# Antibody substitutions against a winged helix-turn-helix regulator

The target was a winged helix-turn-helix transcriptional regulator from the Terrabacteria group.

Target sequence: MPKRQDDVLSGVLNDVLADKIIEVIQNDPKITQVELVKILNIPYRSLQRKMDEMKDSGRIERIGGKRYGHWKINE

Starting antibody Fv, numbered sequentially along each chain: VH: EVQLVESGGGLVQPGGSLRLSCAASGFILLIDDTHWVRQSPGKGLEWVARILAIFGLIRYADSVKGRFTISADTSKNTAYLQMNSLRAEDTAIYYCSRQPRGPGPYLDYWGQGTLVTVSS VL: DIQMTQSPILLSASVGDRVTITCRASQDINNRLAWYQQRTNGSPRLLIYSTNKLHSGVPSRFSGSRSGTDFTLTISSLQPEDIADYYCQQYNRYPLTFGAGTKVEIK

A model of the two together, with the target as the first chain:
């Protein structure tokens, strides 16, 4: 397993993923995680884990329920 | 140190095709969004297309959908705009630009532009 | 699509003057507004993002503000090198849209 460049790129990709999750939510606050997976073309568990991290750190917030709620971006 | 260099502009007849290139240096095009924006006297600045290669995220302005294709060759750190079925109203200076890391697509580096003229 | 209505189209002022350019969004865009400068024969240059945050290397005489959907770029004391066209751009939703521009010149 290549260690140096692939490891650095993975860290950068996590940052890029967070930025694009926010950009997509900004453009469509009612988007579901299922729809977001389709747009970003990443595994559902990876998206879910990343969004849980972003919720825990306070960057995003779910208002209302899973199905009929919306995302709020905390700047 | 960040540079974007457009090329491939020229004179072409209506209905013709042209491919623009955007050679990037100082950043990695695989992981940073690249946009095409055009400028004409009649319409001013007009956003055309966006690509983020790592996630396959592509968007087009309605005025170019079905006629233009944005793409990237990440091994060459270069983006492309394939323009087909060109019309007189596509005449403009075409810029490529970078969206910086972070949320929201404002554009922090722009190339010098390449002129596309569509005329009989 | 979100329209950005920019005024004035042409602004003539003297060196040292306070200059104000406005841009109105056709709907709420939060703070997601950028300002660009374009000098003659040049490319657009980012001045301000997020309504009022100066991009790196931009002189502090430039500032931005917002009241609802009305956005303002202010140059506190106009300098000769500020002669340019200025554009606003919203980035709240695709398609990204720009104002028609304001030409600033010395009278």
């Amino acid at each position: 397993m290549p260690k140096r460049q692939d490891d650095v790129l993975s860290g950068v990709l996590n940052d890029v993923l967070a930025d694009k999750i926010i950009e997509v939510i900004q453009n469509d606050p009612k988007i579901t995680q299922v729809e977001l997976v389709k747009i970003l073309n990443i595994p559902y568990r990876s998206l879910q884990r990343k969004m849980d991290e972003m919720k825990d750190s306070g960057r995003i917030e779910r208002i209302g329920g899973k199905r009929y709620g919306h995302w709020k971006i905390n700047e | 140190e960040v540079q974007l260099v457009e090329s491939g502009g020229g004179l072409v007849q209506p209905g013709g095709s042209l491919r623009l290139s955007c050679a990037a240096s100082g950043f990695i095009l695989l992981i940073d969004d690249t946009h095409w924006v055009r400028q004409s006297p009649g319409k001013g600045l007009e956003w055309v297309a966006r690509i983020l290669a790592i996630f396959g995220l592509i968007r087009y302005a309605d005025s170019v959908k079905g006629r233009f294709t944005i793409s990237a060759d990440t091994s060459k750190n270069t983006a492309y705009l394939q323009m087909n079925s060109l019309r007189a109203e596509d005449t403009a200076i075409y810029y490529c630009s970078r969206q910086p890391r972070g949320p929201g697509p404002y554009l922090d580096y722009w190339g010098q532009g390449t002129l596309v003229t569509v005329s009989s | 699509d979100i329209q950005m209505t920019q005024s004035p189209i042409l602004l003539s002022a003297s060196v040292g003057d306070r200059v104000t350019i406005t841009c109105r969004a056709s709907q709420d865009i939060n703070n997601r507004l950028a300002w660009y400068q374009q000098r003659t024969n040049g490319s657009p240059r980012l001045l301000i993002y997020s309504t009022n945050k100066l991009h790196s290397g931009v002189p502090s005489r430039f500032s931005g503000s917002r009241s609802g959907t009305d956005f303002t770029l202010t140059i506190s004391s106009l300098q000769p090198e500020d002669i340019a066209d200025y554009y606003c751009q919203q980035y709240n939703r695709y398609p990204l849209t720009f104002g028609a521009g304001t030409k600033v010149e010395i009278k």

All structures and effects described here were computed rather than measured, with each effect resting on a model's assessment of the predicted interface.

## Variant 1

Changing heavy-chain Gly102 to Asn and light-chain Arg93 to Thr was expected to reduce affinity greatly. In the starting design, the first reference, the Gly102 backbone hydrogen-bonded to target Asp19, while Arg93 grazed target Gln26, Asn27 and Pro29. The variant could not be placed reliably on the target, so its contacts offered no explanation.

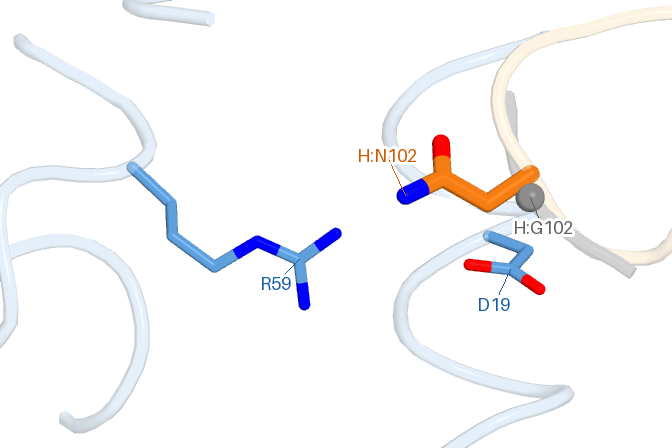
Heavy-chain Gly102 to Asn near target Asp19 and Arg59, with the old residue in gray, the new in orange and target residues in blue. Throughout, dashed lines are the polar contacts of just the one model drawn; the text counts only contacts that most of the models share.

## Variant 2

Light-chain Tyr94 to His was predicted to leave affinity about unchanged, and the reference stayed. Histidine kept the backbone hydrogen bond to target Asn27 but lacked tyrosine's bond to target Glu23, suggesting that the latter contributed little. Heavy-chain Leu57 also lost its packing against target Lys20.

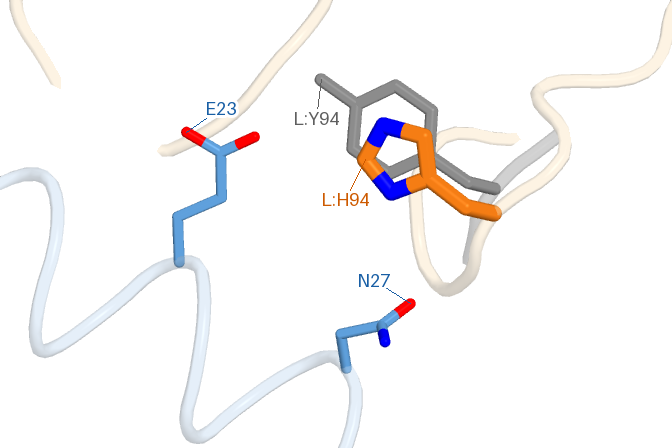
Light-chain Tyr94 to His, with target Glu23 and Asn27.

## Variant 3

Light-chain Tyr94 to Trp was expected to enhance affinity, and became the reference. Tryptophan also gave up the bond to target Glu23, but added packing against target Asn27 to the existing backbone bond. Neighboring light-chain Arg93 gained a hydrogen bond to the Asn27 backbone. A broad ring therefore seemed more useful here than tyrosine's hydroxyl.

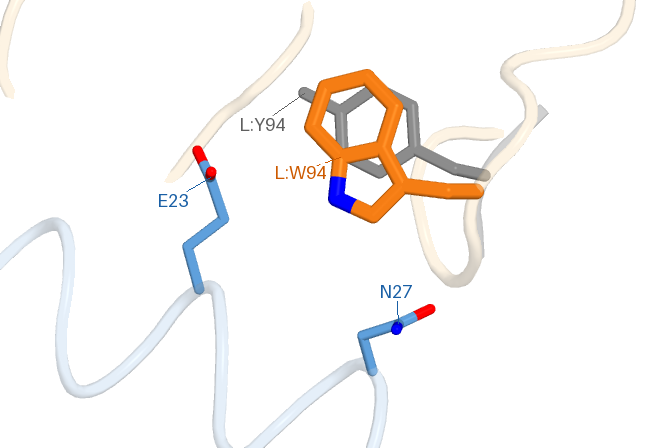
Light-chain Tyr94 to Trp, with target Glu23 and Asn27.

## Variant 4

Heavy-chain Phe55 to Tyr and Arg101 to Ser together were expected to reduce affinity sharply, and were dropped. Phe55, in CDR-H2, had nestled against target Val16, Leu17, Lys20 and Ile42, while Arg101, in CDR-H3, had formed a salt bridge with target Asp15. A hydroxyl on that largely nonpolar patch or the missing charge might have been costly, but no dependable complex emerged to test either idea.

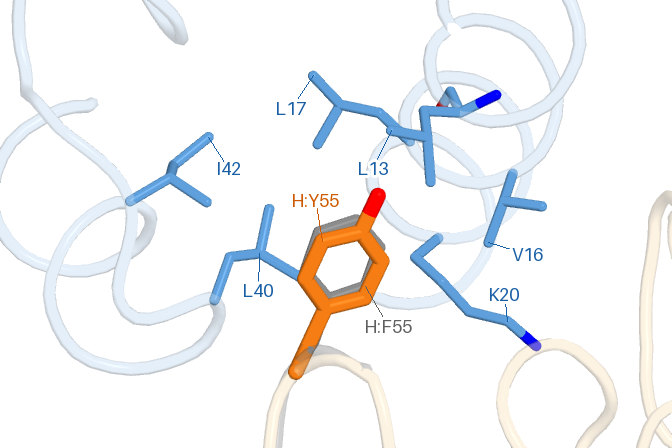
Heavy-chain Phe55 to Tyr, overlaid on the earlier design's pose, with target Leu13, Val16, Leu17, Lys20, Leu40 and Ile42.

## Variant 5

Substituting heavy-chain Gly56 to Met and Leu57 to Tyr was expected to enhance affinity, and both were carried forward. Tyr57 retained leucine's contacts with target Lys20, Ile39 and Leu40, reached Val24 and hydrogen-bonded to Glu23. Its ring and hydroxyl plausibly suited a nonpolar surface with an acidic edge. Met56 brushed target Ile39 and Asn41, where glycine had made no lasting contact. Heavy-chain Phe55 also gained packing against target Leu40 and a backbone bond to Asn41. Neither substitution could be credited alone.

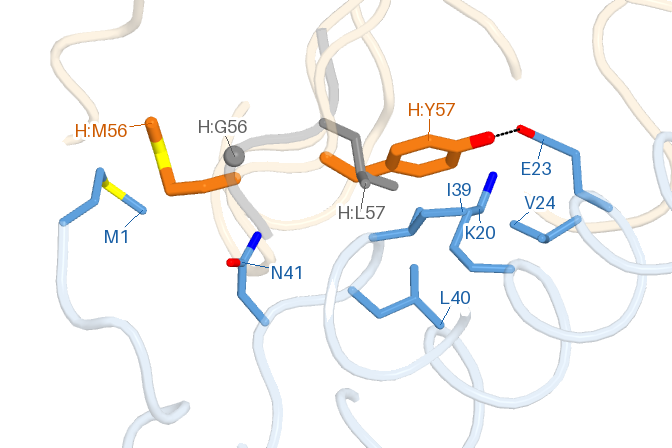
Heavy-chain Leu57 to Tyr and Gly56 to Met, with target Lys20, Glu23, Val24, Ile39, Leu40 and Asn41.

## Variant 6

Heavy-chain Leu30 to Ile with Met56 to Lys was expected to reduce affinity, leaving the reference in place. Position 30 made no consistent target contact in either form. Lys56 formed a backbone hydrogen bond to target Asn41, which methionine had only skimmed, but heavy-chain Phe55 lost its packing against target Leu40. That loss may have outweighed the new bond.

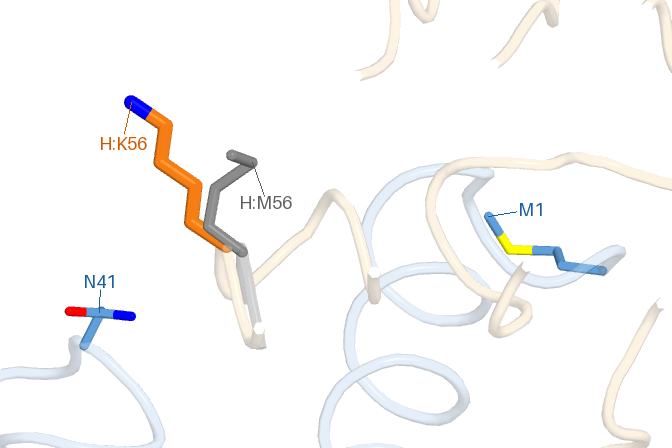
Heavy-chain Met56 to Lys, with target Met1 and Asn41.

## Variant 7

The pairing of heavy-chain Thr34 to Val and light-chain Asn92 to Phe was expected to enhance affinity, and became the reference. Asn92 had lightly touched target Gln26 and Asn27, whereas Phe92 lay against Gln26 and made a backbone hydrogen bond to it. Heavy-chain Tyr57 lost its bond to target Glu23. The new ring offered a likely explanation for the gain, although position 34, without steady target contact before or after, could have helped indirectly.

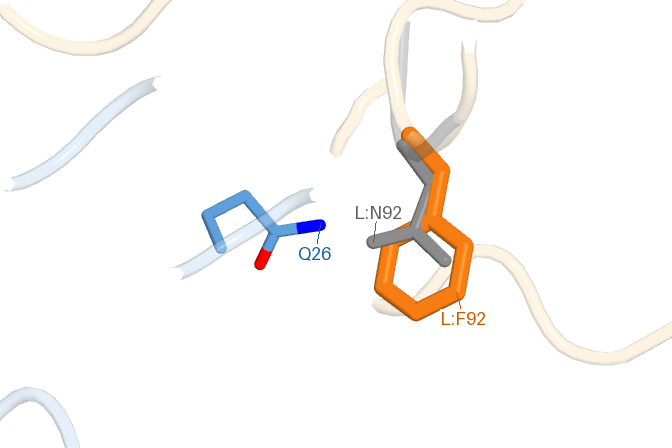
Light-chain Asn92 to Phe, with target Gln26.

## Variant 8

With heavy-chain Gly102 to Asn and light-chain Phe92 to His, a large reduction in affinity was expected, and neither was kept. Asn102 only grazed target Asp19, losing glycine's backbone bond. His92 gave up both the packing and the bond at target Gln26, and light-chain Trp94 lost its backbone bond to target Asn27. Both CDR3 loops appeared to have loosened their hold.

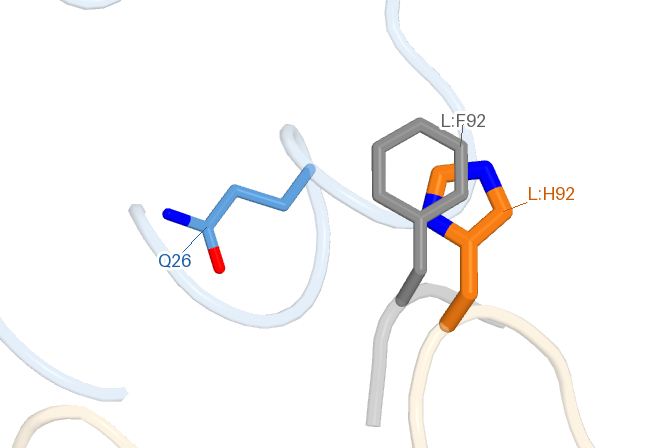
Light-chain Phe92 to His, with target Gln26.

## Variant 9

Heavy-chain Asp33 to Glu and Gly102 to His were expected to reduce affinity greatly, and were discarded. Like aspartate, Glu33 formed a salt bridge with target Lys20 while lying near the like-charged Glu23. His102 lost the backbone bond to target Asp19, and heavy-chain Phe55 lost its packing against target Lys20 and Leu40 and its bond to Asn41. A side chain at position 102 may have crowded the target helix, though the longer acid could also have shifted the fit.

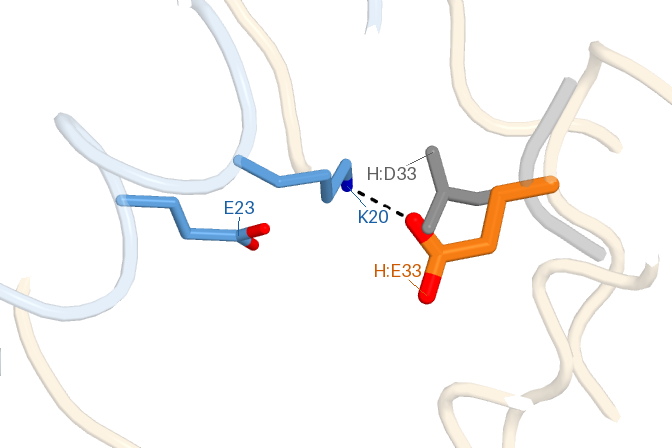
Heavy-chain Asp33 to Glu, with target Lys20 and Glu23.

## Variant 10

Combining heavy-chain Gly102 to Asn with light-chain Trp94 to Lys was expected to reduce affinity steeply, so the reference stood. Lys94 preserved tryptophan's contacts with target Asn27, but Asn102 again lacked the backbone bond to target Asp19. Other packing shifted, and light-chain Arg32 lost its salt bridge to target Glu75. The recurring losses suggested a need for glycine at position 102, although it had not been substituted alone.

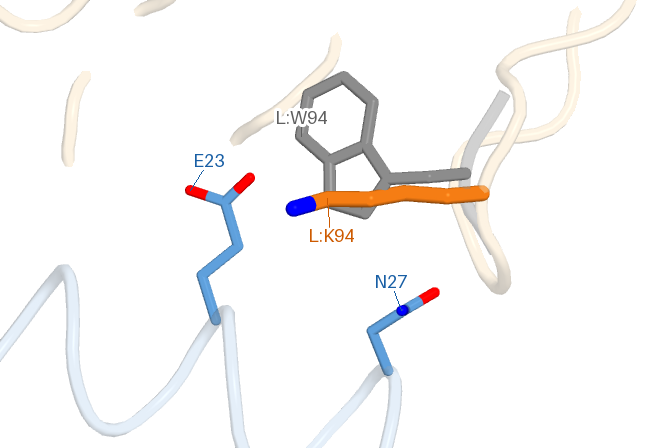
Light-chain Trp94 to Lys, with target Glu23 and Asn27.

## Variant 11

Heavy-chain Phe55 to Val and Arg101 to Glu were expected to reduce affinity greatly, and were set aside. Phenylalanine had spanned target Val16, Leu17, Lys20, Leu40 and Ile42. Valine, apparently too small for this patch, reached only Leu40 and lost the backbone bond to target Asn41. Position 101 made only glancing contacts in both forms, but glutamate brought a possibly repulsive charge near target Asp19.

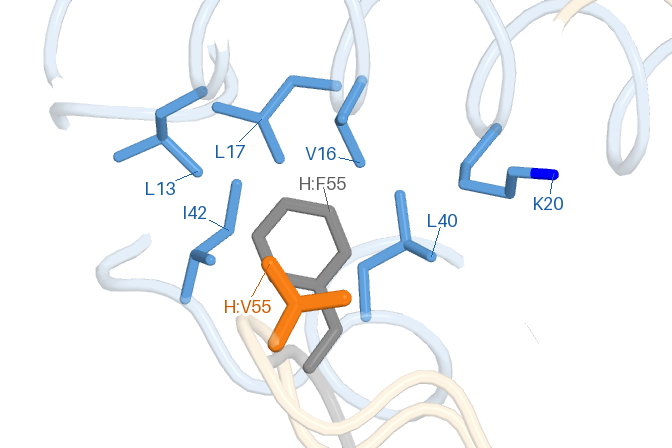
Heavy-chain Phe55 to Val, with target Leu13, Val16, Leu17, Lys20, Leu40 and Ile42.

## Variant 12

For heavy-chain Ile54 to Thr with Phe55 to Tyr, reduced affinity was expected, and the reference was retained. Threonine kept just a trace of isoleucine's contact with target Leu13. Tyr55 hydrogen-bonded to the Leu13 backbone and preserved the ring's packing except against target Lys20. Light-chain Arg32 and Arg93 lost their respective bonds to target Glu75 and Asn27. Added polarity seemed a poor trade on this hydrophobic surface, even with heavy-chain Tyr57 bonding to target Glu23 again.

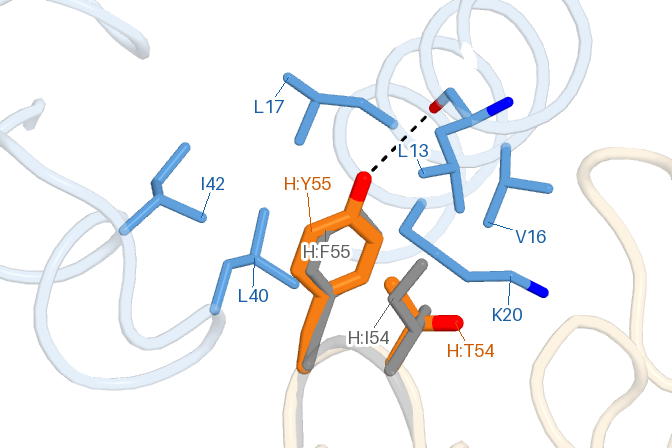
Heavy-chain Phe55 to Tyr and Ile54 to Thr, with target Leu13, Val16, Leu17, Lys20, Leu40 and Ile42.

## Variant 13

Heavy-chain Ile54 to Val and Gly104 to Thr were expected to enhance affinity, and both joined the reference. Valine maintained the nonpolar contact with target Leu13, while Thr104 brushed target Glu23 where glycine had had no steady partner. Nearby, heavy-chain Pro103 gained packing against target Asp19, and the heavy-chain Gly102 backbone bond moved from Asp19 to target Lys20. Heavy-chain Tyr57 regained its bond to Glu23, though Phe55 lost its packing against Lys20. The benefit may have come from resettled loops more than from either new side chain's own contacts.

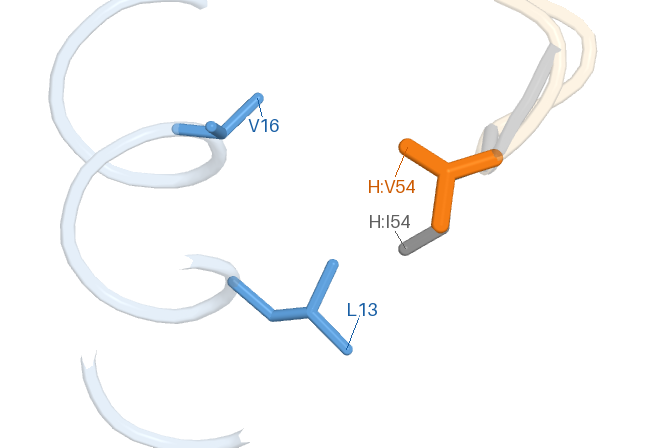
Heavy-chain Ile54 to Val, with target Leu13 and Val16.

## Variant 14

Changing heavy-chain Leu52 to Asp and Phe55 to Ile was expected to reduce affinity sharply, and neither was adopted. Asp52 added a salt bridge to leucine's packing against target Lys20. Ile55 contacted target Lys20, Leu40 and Ile42 but lost Val16, Leu17 and the backbone bond to Asn41. Heavy-chain Met56 and Tyr57 also lost hydrogen bonds. The new charge pair apparently could not offset the missing ring or the cost of stripping water from aspartate.

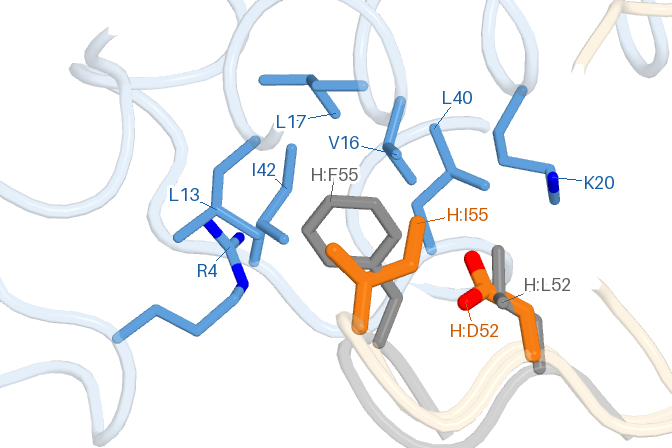
Heavy-chain Phe55 to Ile and Leu52 to Asp, with target Leu13, Val16, Leu17, Lys20, Leu40 and Ile42.

## Variant 15

Heavy-chain Leu52 to Ile with light-chain Arg93 to Phe was expected to reduce affinity greatly, and the reference held. Position 52 still rested against target Lys20. Arg93 had hydrogen-bonded to the backbones of target Gln26 and Asn27 and packed against the latter, whereas phenylalanine, whose ring has no donor, merely skimmed both. Those lost bonds probably mattered, although contacts around target Glu23 were also rearranged.

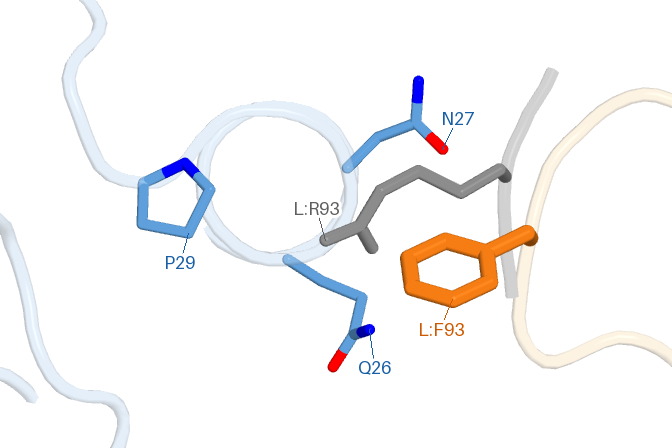
Light-chain Arg93 to Phe, with target Gln26, Asn27 and Pro29.

## Variant 16

Heavy-chain Arg50 to Thr and Pro103 to Arg were expected to reduce affinity steeply, and were not kept. Thr50 removed a positive charge near target Lys20, but also the salt bridge to target Glu23. Proline had fitted against target Asp19, Ile22 and Glu23, while Arg103 only grazed Glu23. Heavy-chain Gly102 and light-chain Phe92 lost their backbone bonds too. Both the charge pair and proline's compact, rigid ring may have supported the interface.

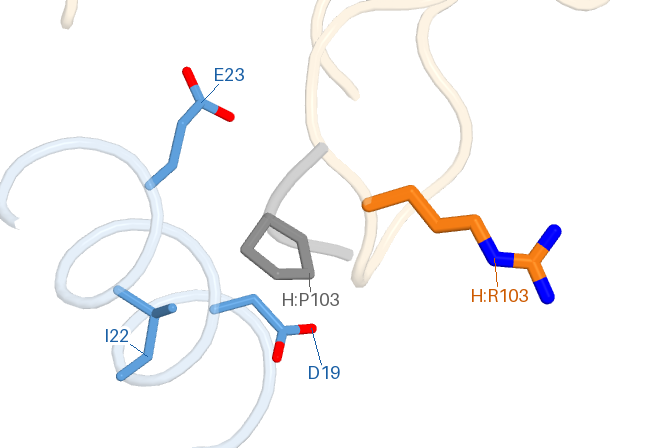
Heavy-chain Pro103 to Arg, with target Asp19, Ile22 and Glu23.

## The resulting design and what the predictions favored

Variant 13 was the best overall, with predicted affinity far above the start and a confidently modelled interface. It carried heavy-chain Thr34 to Val, Ile54 to Val, Gly56 to Met, Leu57 to Tyr and Gly104 to Thr, plus light-chain Asn92 to Phe and Tyr94 to Trp.

Final sequence: VH: EVQLVESGGGLVQPGGSLRLSCAASGFILLIDDVHWVRQSPGKGLEWVARILAVFMYIRYADSVKGRFTISADTSKNTAYLQMNSLRAEDTAIYYCSRQPRGPTPYLDYWGQGTLVTVSS VL: DIQMTQSPILLSASVGDRVTITCRASQDINNRLAWYQQRTNGSPRLLIYSTNKLHSGVPSRFSGSRSGTDFTLTISSLQPEDIADYYCQQYFRWPLTFGAGTKVEIK

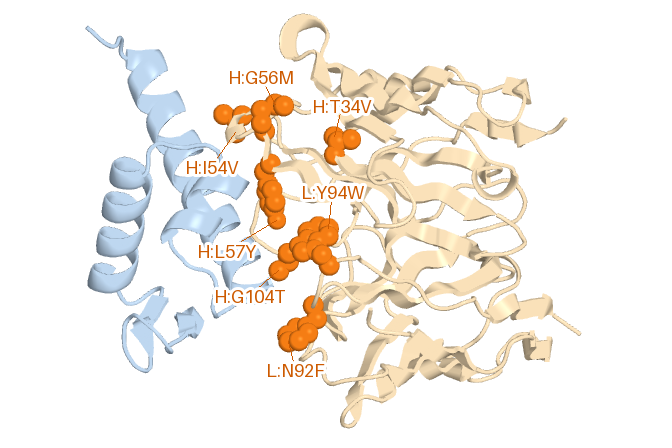
The whole final complex, with the target in pale blue, the antibody in pale orange and side chains that differ from the start as orange spheres.

The predictions favored covering the target's hydrophobic patch, from Leu13, Val16 and Leu17 across to Ile39, Leu40 and Ile42, with a nonpolar side chain at heavy-chain position 54, phenylalanine at 55 and tyrosine at 57. Along the charged helix face, they favored heavy-chain Asp33 and Leu52 against target Lys20, heavy-chain Arg50 opposite target Glu23, and the compact heavy-chain Gly102 and Pro103. Around target Gln26 and Asn27, they favored large aromatic rings at light-chain positions 92 and 94, flanking a hydrogen-bonding Arg93.

They disfavored variants that gave heavy-chain position 102 a side chain, shrank Phe55, added polarity at 54 and 55, or replaced Arg50 and Pro103, as well as those that lost light-chain Arg93. These cautions all came from paired substitutions, so each position's share remained an inference.